Designing a minibinder for a bacterial YchJ-like protein

A site that mixes aromatic rings with acidic and polar groups poses a double problem: a binder must bury nonpolar surface while replacing the water it strips from everything else. Here the target is a bacterial YchJ-like middle NTF2-like domain-containing protein, and the binder has 89 residues. Every structure and binding effect described is computed, not measured.

Target sequence: MQHCPCGSEQTFANCCEKYISGKESAPTAEILMRSRYSAYVTGNIDYIVATHHERDRDALEVNEIKTWSENSKWLGLKIVSTEKGGEKDTEGKVEFIANFDIAGSKQAHHEMSEFKKVDGKWYFVDGHQVHQSYTRNSPKLGRNDPCSCGSGKKFKKCCGA

Starting design: GLDFDLDEIDFDFNREDLNRLRDYARRVLRRRNDPKAVELAKKLLKKIEEFMKNPDPRMFAFGEYGMLKYYYFILKKYLEEVEEEEDDD

Structure prediction before any mutation:
């Protein structure tokens, strides 16, 4: 029992394969995003190219994307939110987190992707990483840290010297 | 040495991260004549320089970002092996 890589509880054949094979066009931006993720997982870079907005399509580094796709372990997709992108819309945004492993190093990619419907078909337009402006759990010493002694000097110039 | 971890980097390609990656690629080009490492370093350097010359936020979209992370990771592992041999400690 093999579920679709996109995280739906359907099989790949009943979920993303019909879009990737070209039998059907993705009816929503979210479905397009899910099918593009599944195409990365299955190495179908032709689908990534075909569903990319025409303006930037020729600039894609197809062989390099294929190499990354084939050499990653794909760990999952989570759709965090959507803004428009339904069957009646012509624009949409999909926020997602994709997890993958490169040679034992786990990666998380958090993106807000933009999509447009052109001539009845959805295309990926661009995306921006969703950046949470907060410090990592391992704070850097000697930067903006006040010294714990209360002097107001940086830690390294006071108690860490 | 290399003092950052892929798990700790938010790959939004800010200027500091791009400078570190650029220095990385240049170190590979100076240190070894391994054809695969040299080829990957040249590709990474070209992409970084194209972005710095003509910034485009779409270089941070999933497909392009993932490819650049893959290049970076491979080059990082290569340099770590080379640096261990040179230090011999």
């Amino acid at each position: 029992m093999q579920h679709c890589p996109c995280g739906s509880e359907q099989t790949f054949a009943n979920c993303c394969e019909k879009y990737i094979s070209g039998k059907e066009s993705a009816p929503t931006a979210e479905i397009l995003m899910r099918s593009r993720y599944s195409a990365y997982v299955t190495g179908n870079i032709d689908y990534i190219v075909a569903t990319h907005h025409e303006r930037d399509r020729d600039a894609l580094e197809v062989n390099e994307i294929k190499t990354w796709s084939e050499n990653s372990k794909w760990l999952g997709l989570k759709i965090v939110s959507t803004e428009k992108g339904g069957e009646k819309d012509t624009e949409g945004k999909v926020e997602f987190i994709a997890n993958f492993d490169i040679a034992g190093s786990k990666q998380a990619h958090h993106e807000m992707s933009e999509f447009k419907k052109v001539d009845g078909k959805w295309y990926f337009v661009d995306g921006h990483q969703v950046h949470q402006s907060y410090t990592r759990n391992s704070p850097k010493l000697g930067r903006n840290d006040p010294c714990s002694c209360g002097s107001g000097k940086k830690f390294k110039k006071c108690c860490g010297a | 040495g290399l003092d950052f971890d892929l798990d700790e980097i938010d790959f939004d390609f800010n200027r500091e991260d791009l400078n570190r990656l650029r220095d990385y690629a240049r170190r590979v080009l100076r240190r070894r004549n391994d054809p695969k490492a040299v080829e990957l370093a040249k590709k990474l350097l070209k992409k970084i320089e194209e972005f710095m010359k003509n910034p485009d936020p779409r270089m941070f979209a999933f497909g392009e970002y993932g490819m650049l992370k893959y290049y970076y990771f491979i080059l990082k592992k290569y340099l770590e092996e080379v640096e261990e041999e040179e230090d011999d400690d």

Each round applies swaps to the working design, the best so far, and is judged against it.

Round 1. The swaps G66A and Y71L fall in the binder's third helix. The starting design has no reliable placement on the target, so neither old residue has known partners. The pair is predicted to be neutral and is set aside. The placement stays uncertain, so little is learned about either position.

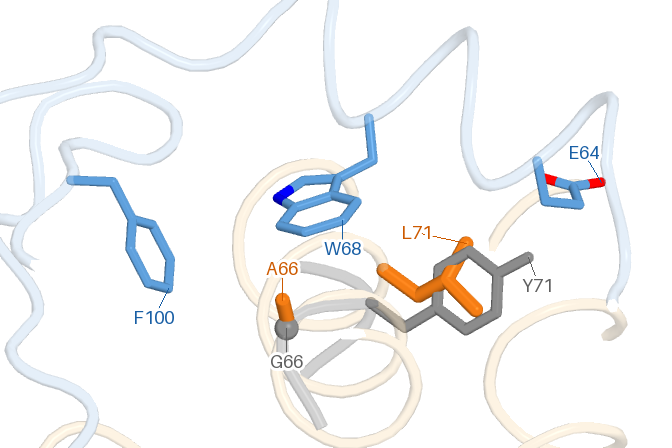
G66A and Y71L with target E64, W68 and F100, showing old side chains in gray, new ones in orange and target residues in blue. Here and below, any dashes link polar atoms that lie close in one sampled model; the text follows the consensus of the predictions, so the two can differ.

Round 2. E8Y puts a ring in an early binder loop, while Y70S takes one from the third helix. Neither original residue has assignable contacts. The variant is a poorer predicted binder and is dropped. It too lacks a dependable pose, so contacts cannot explain the decline.

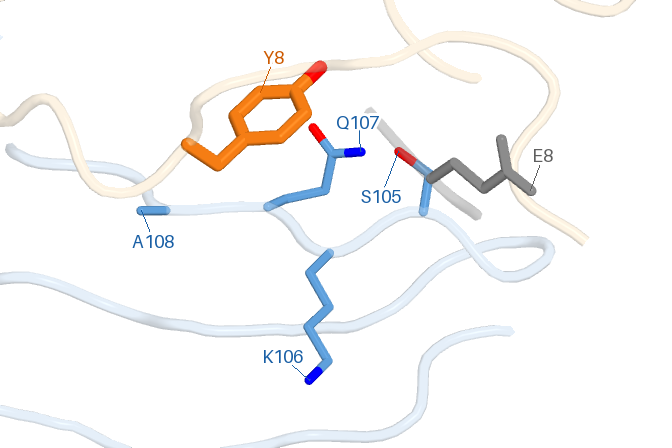
E8Y with target S105, K106, Q107 and A108, the old binder overlaid on the new pose.

Round 3. D7Q and E8N turn two loop acids, again without known partners, into amides. Computed binding is essentially unchanged, and the starting design stays. Removing these charges does not settle how the binder sits.

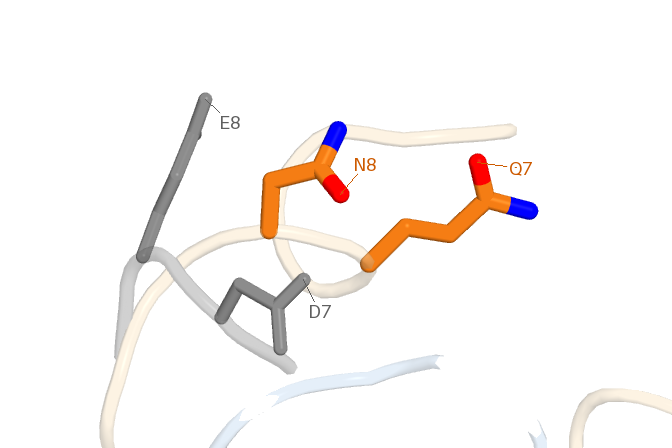
D7Q and E8N, the old binder overlaid on the new pose, with no target residue near enough to draw.

Round 4. F60P alters the loop leading into the third helix, and K76H lies farther along that helix. The old contacts are still undefined. The pair is predicted to boost binding and enters the working design. Neither new residue touches the target consistently. Proline may help by restricting the loop's shape, but its effect cannot be separated from the histidine's.

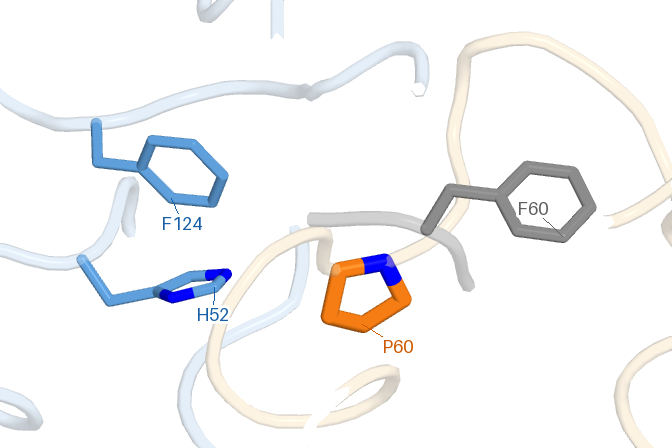
F60P with target H52 and F124, the old binder overlaid on the new pose.

Round 5. G63I adds a branched side chain near the start of the third helix, where glycine only grazes target Y40 and W68. Computed binding goes up, and the swap is kept. I63 rests against target Y40 and I65, probably filling nonpolar space that glycine left open. As the binder shifts, its P60 meets target H52 and F124, while its F62 leaves target F96.

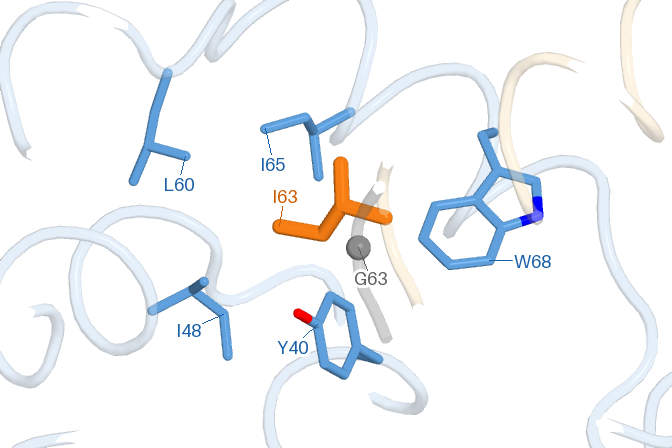
G63I with target Y40, I48, L60, I65 and W68.

Round 6. R32E reverses a loop charge that has no lasting target contact. Y65H replaces a third-helix ring lying against target H109 and Q129. Together they are predicted to be neutral and are not retained. H65 keeps both partners and adds a hydrogen bond to Q129, while E32 remains unengaged. Hydrogen bonds from binder F11 and K69 disappear, perhaps cancelling the gain.

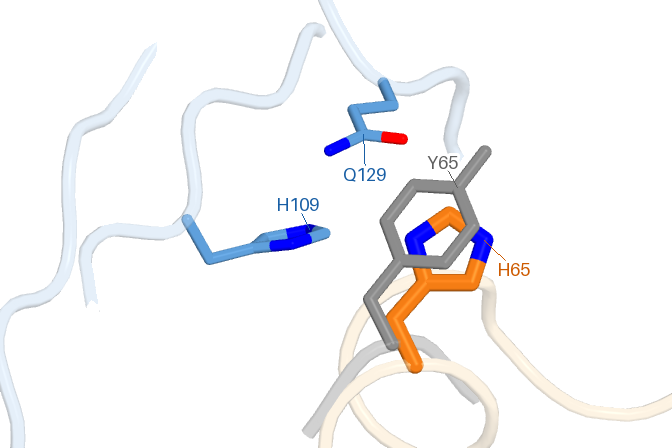
Y65H with target H109 and Q129.

Round 7. F62Y adds one hydroxyl to a third-helix ring surrounded by target Y40, W68, W74, A98, F100 and H109. The residue's backbone also hydrogen-bonds to target E111. Computed binding goes down sharply, and F62 stays. The variant has no trustworthy pose at all. The pocket probably lacks either room for the hydroxyl or a partner to repay its loss of water.

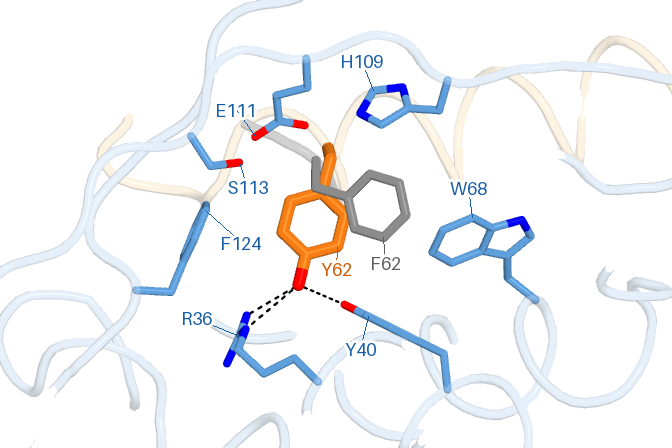
F62Y with target R36, Y40, W68, H109, E111, S113 and F124.

Round 8. G66E places an acid one helical turn later, where the glycine backbone hydrogen-bonds to target W68. This is a far poorer predicted binder and is discarded. E66 presses against target W68, F100 and H109 and hydrogen-bonds to H109, but the binder shifts and its K69 and Y70 each lose a contact. Crowding and a charge buried among rings are both plausible costs.

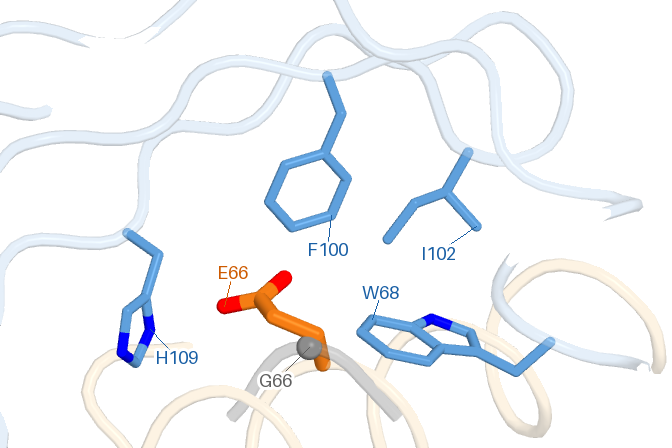
G66E with target W68, F100, I102 and H109.

Round 9. L2I changes a loop residue that brushes target K154, and E83G removes a salt bridge from the third helix to target K157. The pair is predicted to be neutral, leaving the working design as it is. I2 skims target R143, N144 and K157, and G83 has no regular partner. The salt bridge seems dispensable, as exposed ion pairs often are.

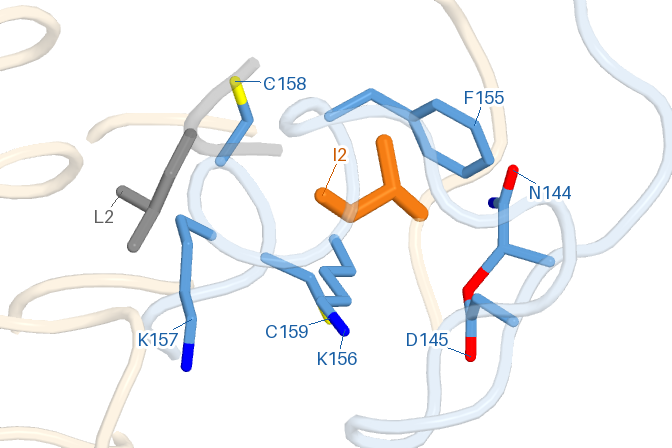
L2I with target N144, D145, F155, K156, K157, C158 and C159, the old binder overlaid on the new pose.

Round 10. E8D shortens the loop acid that lies against target N144. Computed binding holds about level, and E8 remains. D8 makes no persistent contact, and binder F11 and D12 lose theirs with target Q129 and H131. This loop apparently contributes little.

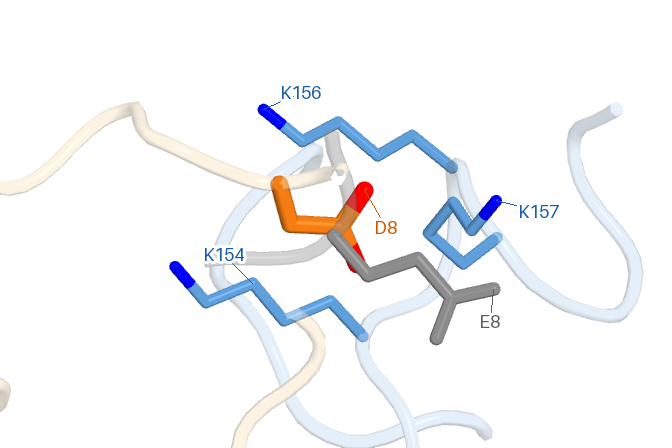
E8D with target K154, K156 and K157, the old binder overlaid on the new pose.

Round 11. M59L replaces a loop methionine nestled against target A59 and L60, while Y71R replaces a tyrosine hydrogen-bonded to target E64. The combination is predicted to be deleterious and is dropped. L59 only grazes target D56, D126 and G127. R71 forms salt bridges with target E61 and E64, but binder K47 loses its own to E61. Weaker loop packing or competition between the cations could be responsible.

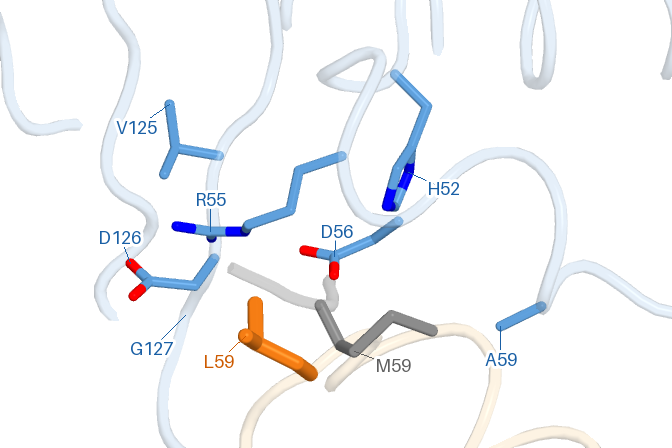
M59L with target H52, R55, D56, A59, V125, D126 and G127.

Round 12. E8M changes the binder's contact with target N144, and Y70T replaces a ring spread across target T67, W68, N71 and I102. The swaps are predicted to diminish binding and are not kept. M8 has no stable partner, and T70 scarcely reaches the tyrosine's former neighbors. Position 8 tolerated change in rounds 3 and 10, whereas both variants lacking Y70 declined. Loss of the ring is thus the likelier cause, though it is never tested alone.

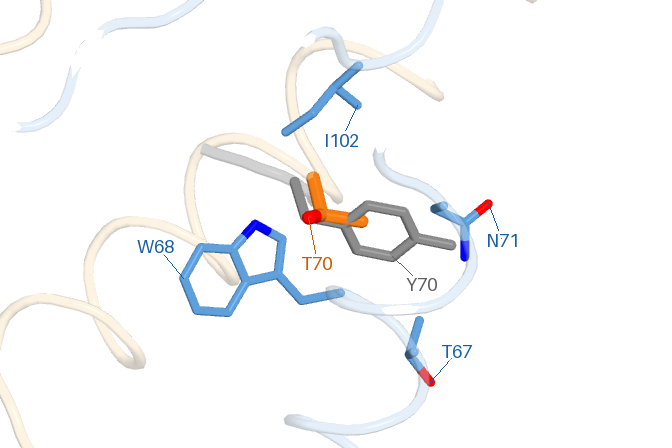
Y70T with target T67, W68, N71 and I102.

Round 13. G66L puts a nonpolar side chain on the glycine whose backbone bonds to target W68. Computed binding falls steeply, so glycine stays. L66 contacts target W68, W74, F100 and H109, but binder F62 loses F100, and binder K69 and Y70 lose target Q107 and T67. Since leucine and glutamate both fare badly, bulk is the probable problem. The smaller alanine was tried only in a design without a defined pose.

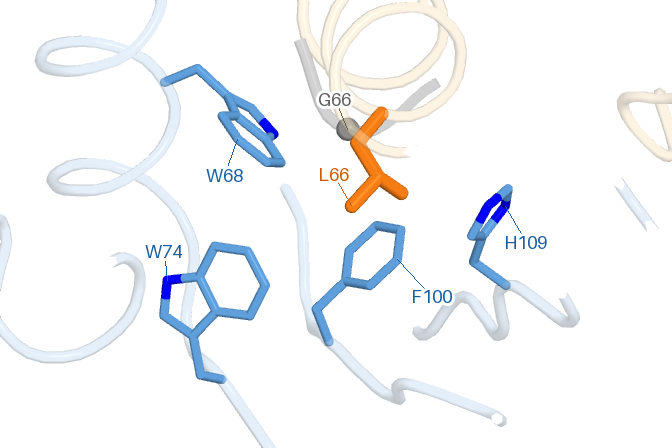
G66L with target W68, W74, F100 and H109.

Round 14. K47H replaces a second-helix lysine paired with target E61. M67L replaces a third-helix methionine set against target E64, I65 and W68. The result is a better predicted binder and becomes the working design. L67 keeps the same neighbors, H47 hydrogen-bonds to target E64, and binder K43 and K46 gain salt bridges to E64 and E61, respectively. Either this polar network or leucine's lower flexibility may help. The hydrogen bond from binder G66 is lost, suggesting it is not essential.

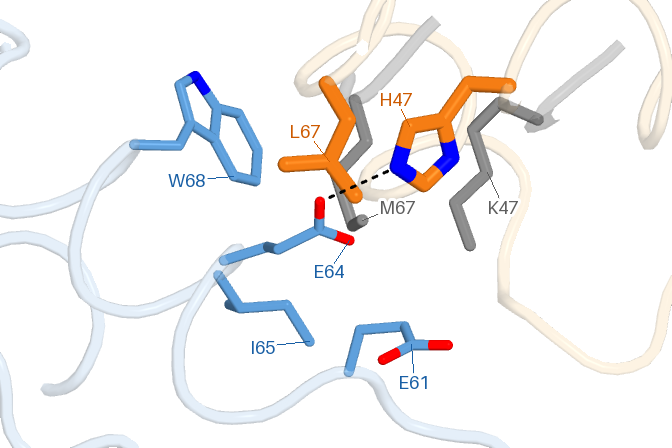
M67L and K47H with target E61, E64, I65 and W68.

Round 15. A61N changes a loop alanine in light contact with target H109, E111 and G127 through Q129. I74T changes a third-helix isoleucine resting on target I102. The pair is predicted to be beneficial and is adopted. N61 hydrogen-bonds to target D126 and lies against G127, while T74 only brushes target I102 and A103. Binder M59 moves onto target H128 and Q129, and binder R58 gives up its salt bridges. A better-seated loop could explain the gain, although neither swap is isolated.

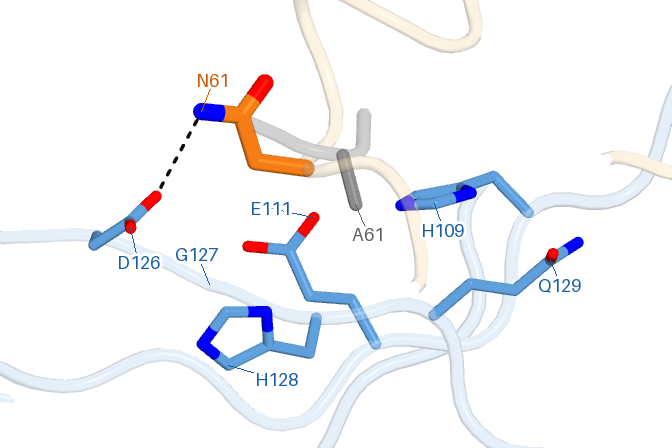
A61N with target H109, E111, D126, G127, H128 and Q129.

This last working design is the best overall. It carries K47H, F60P, A61N, G63I, M67L, I74T and K76H, has a confidently modelled interface, and is a far better predicted binder than the start.

Final design: GLDFDLDEIDFDFNREDLNRLRDYARRVLRRRNDPKAVELAKKLLKHIEEFMKNPDPRMPNFIEYGLLKYYYFTLHKYLEEVEEEEDDD

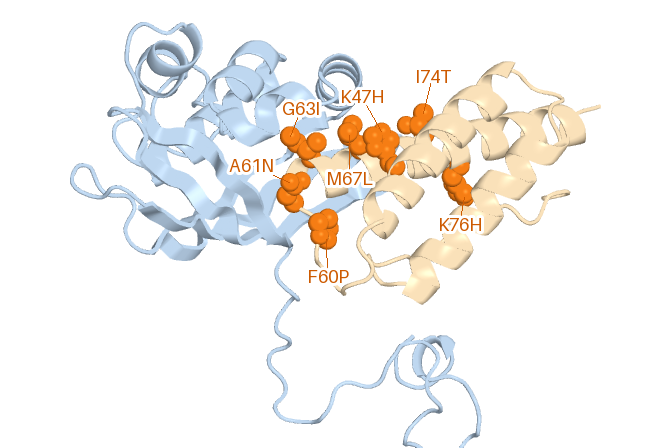
The final complex, with the target in pale blue, the binder in pale orange and side chains that differ from the start as orange spheres.

The predictions favor a helix anchored by phenylalanine at binder position 62, in the pocket formed by target Y40, W68, W74, F96, A98, F100 and H109, with glycine at binder 66 allowing a close approach. Aliphatic side chains at binder 63 and 67 cover target I65. Rings at binder 65 and 70 cover the flanks, near target H109 and W68 respectively. Binder F73, never varied, extends the contact to target I102.

Around this core, the models favor cations and hydrogen-bond donors at binder 43, 46, 47 and 71, facing acidic target E61 and E64. Binder E50 sits near the like charge of E61, a possible liability that remains untested. The loop of binder M59, P60 and N61 follows target D126 to H131, offering packing and hydrogen bonds.

The clearest things to avoid are a hydroxyl on the ring at binder 62 and a large side chain at 66. Shrinking the ring at 70 also looks unfavorable. Added contacts appear to be worth little when they displace the residues that anchor the helix.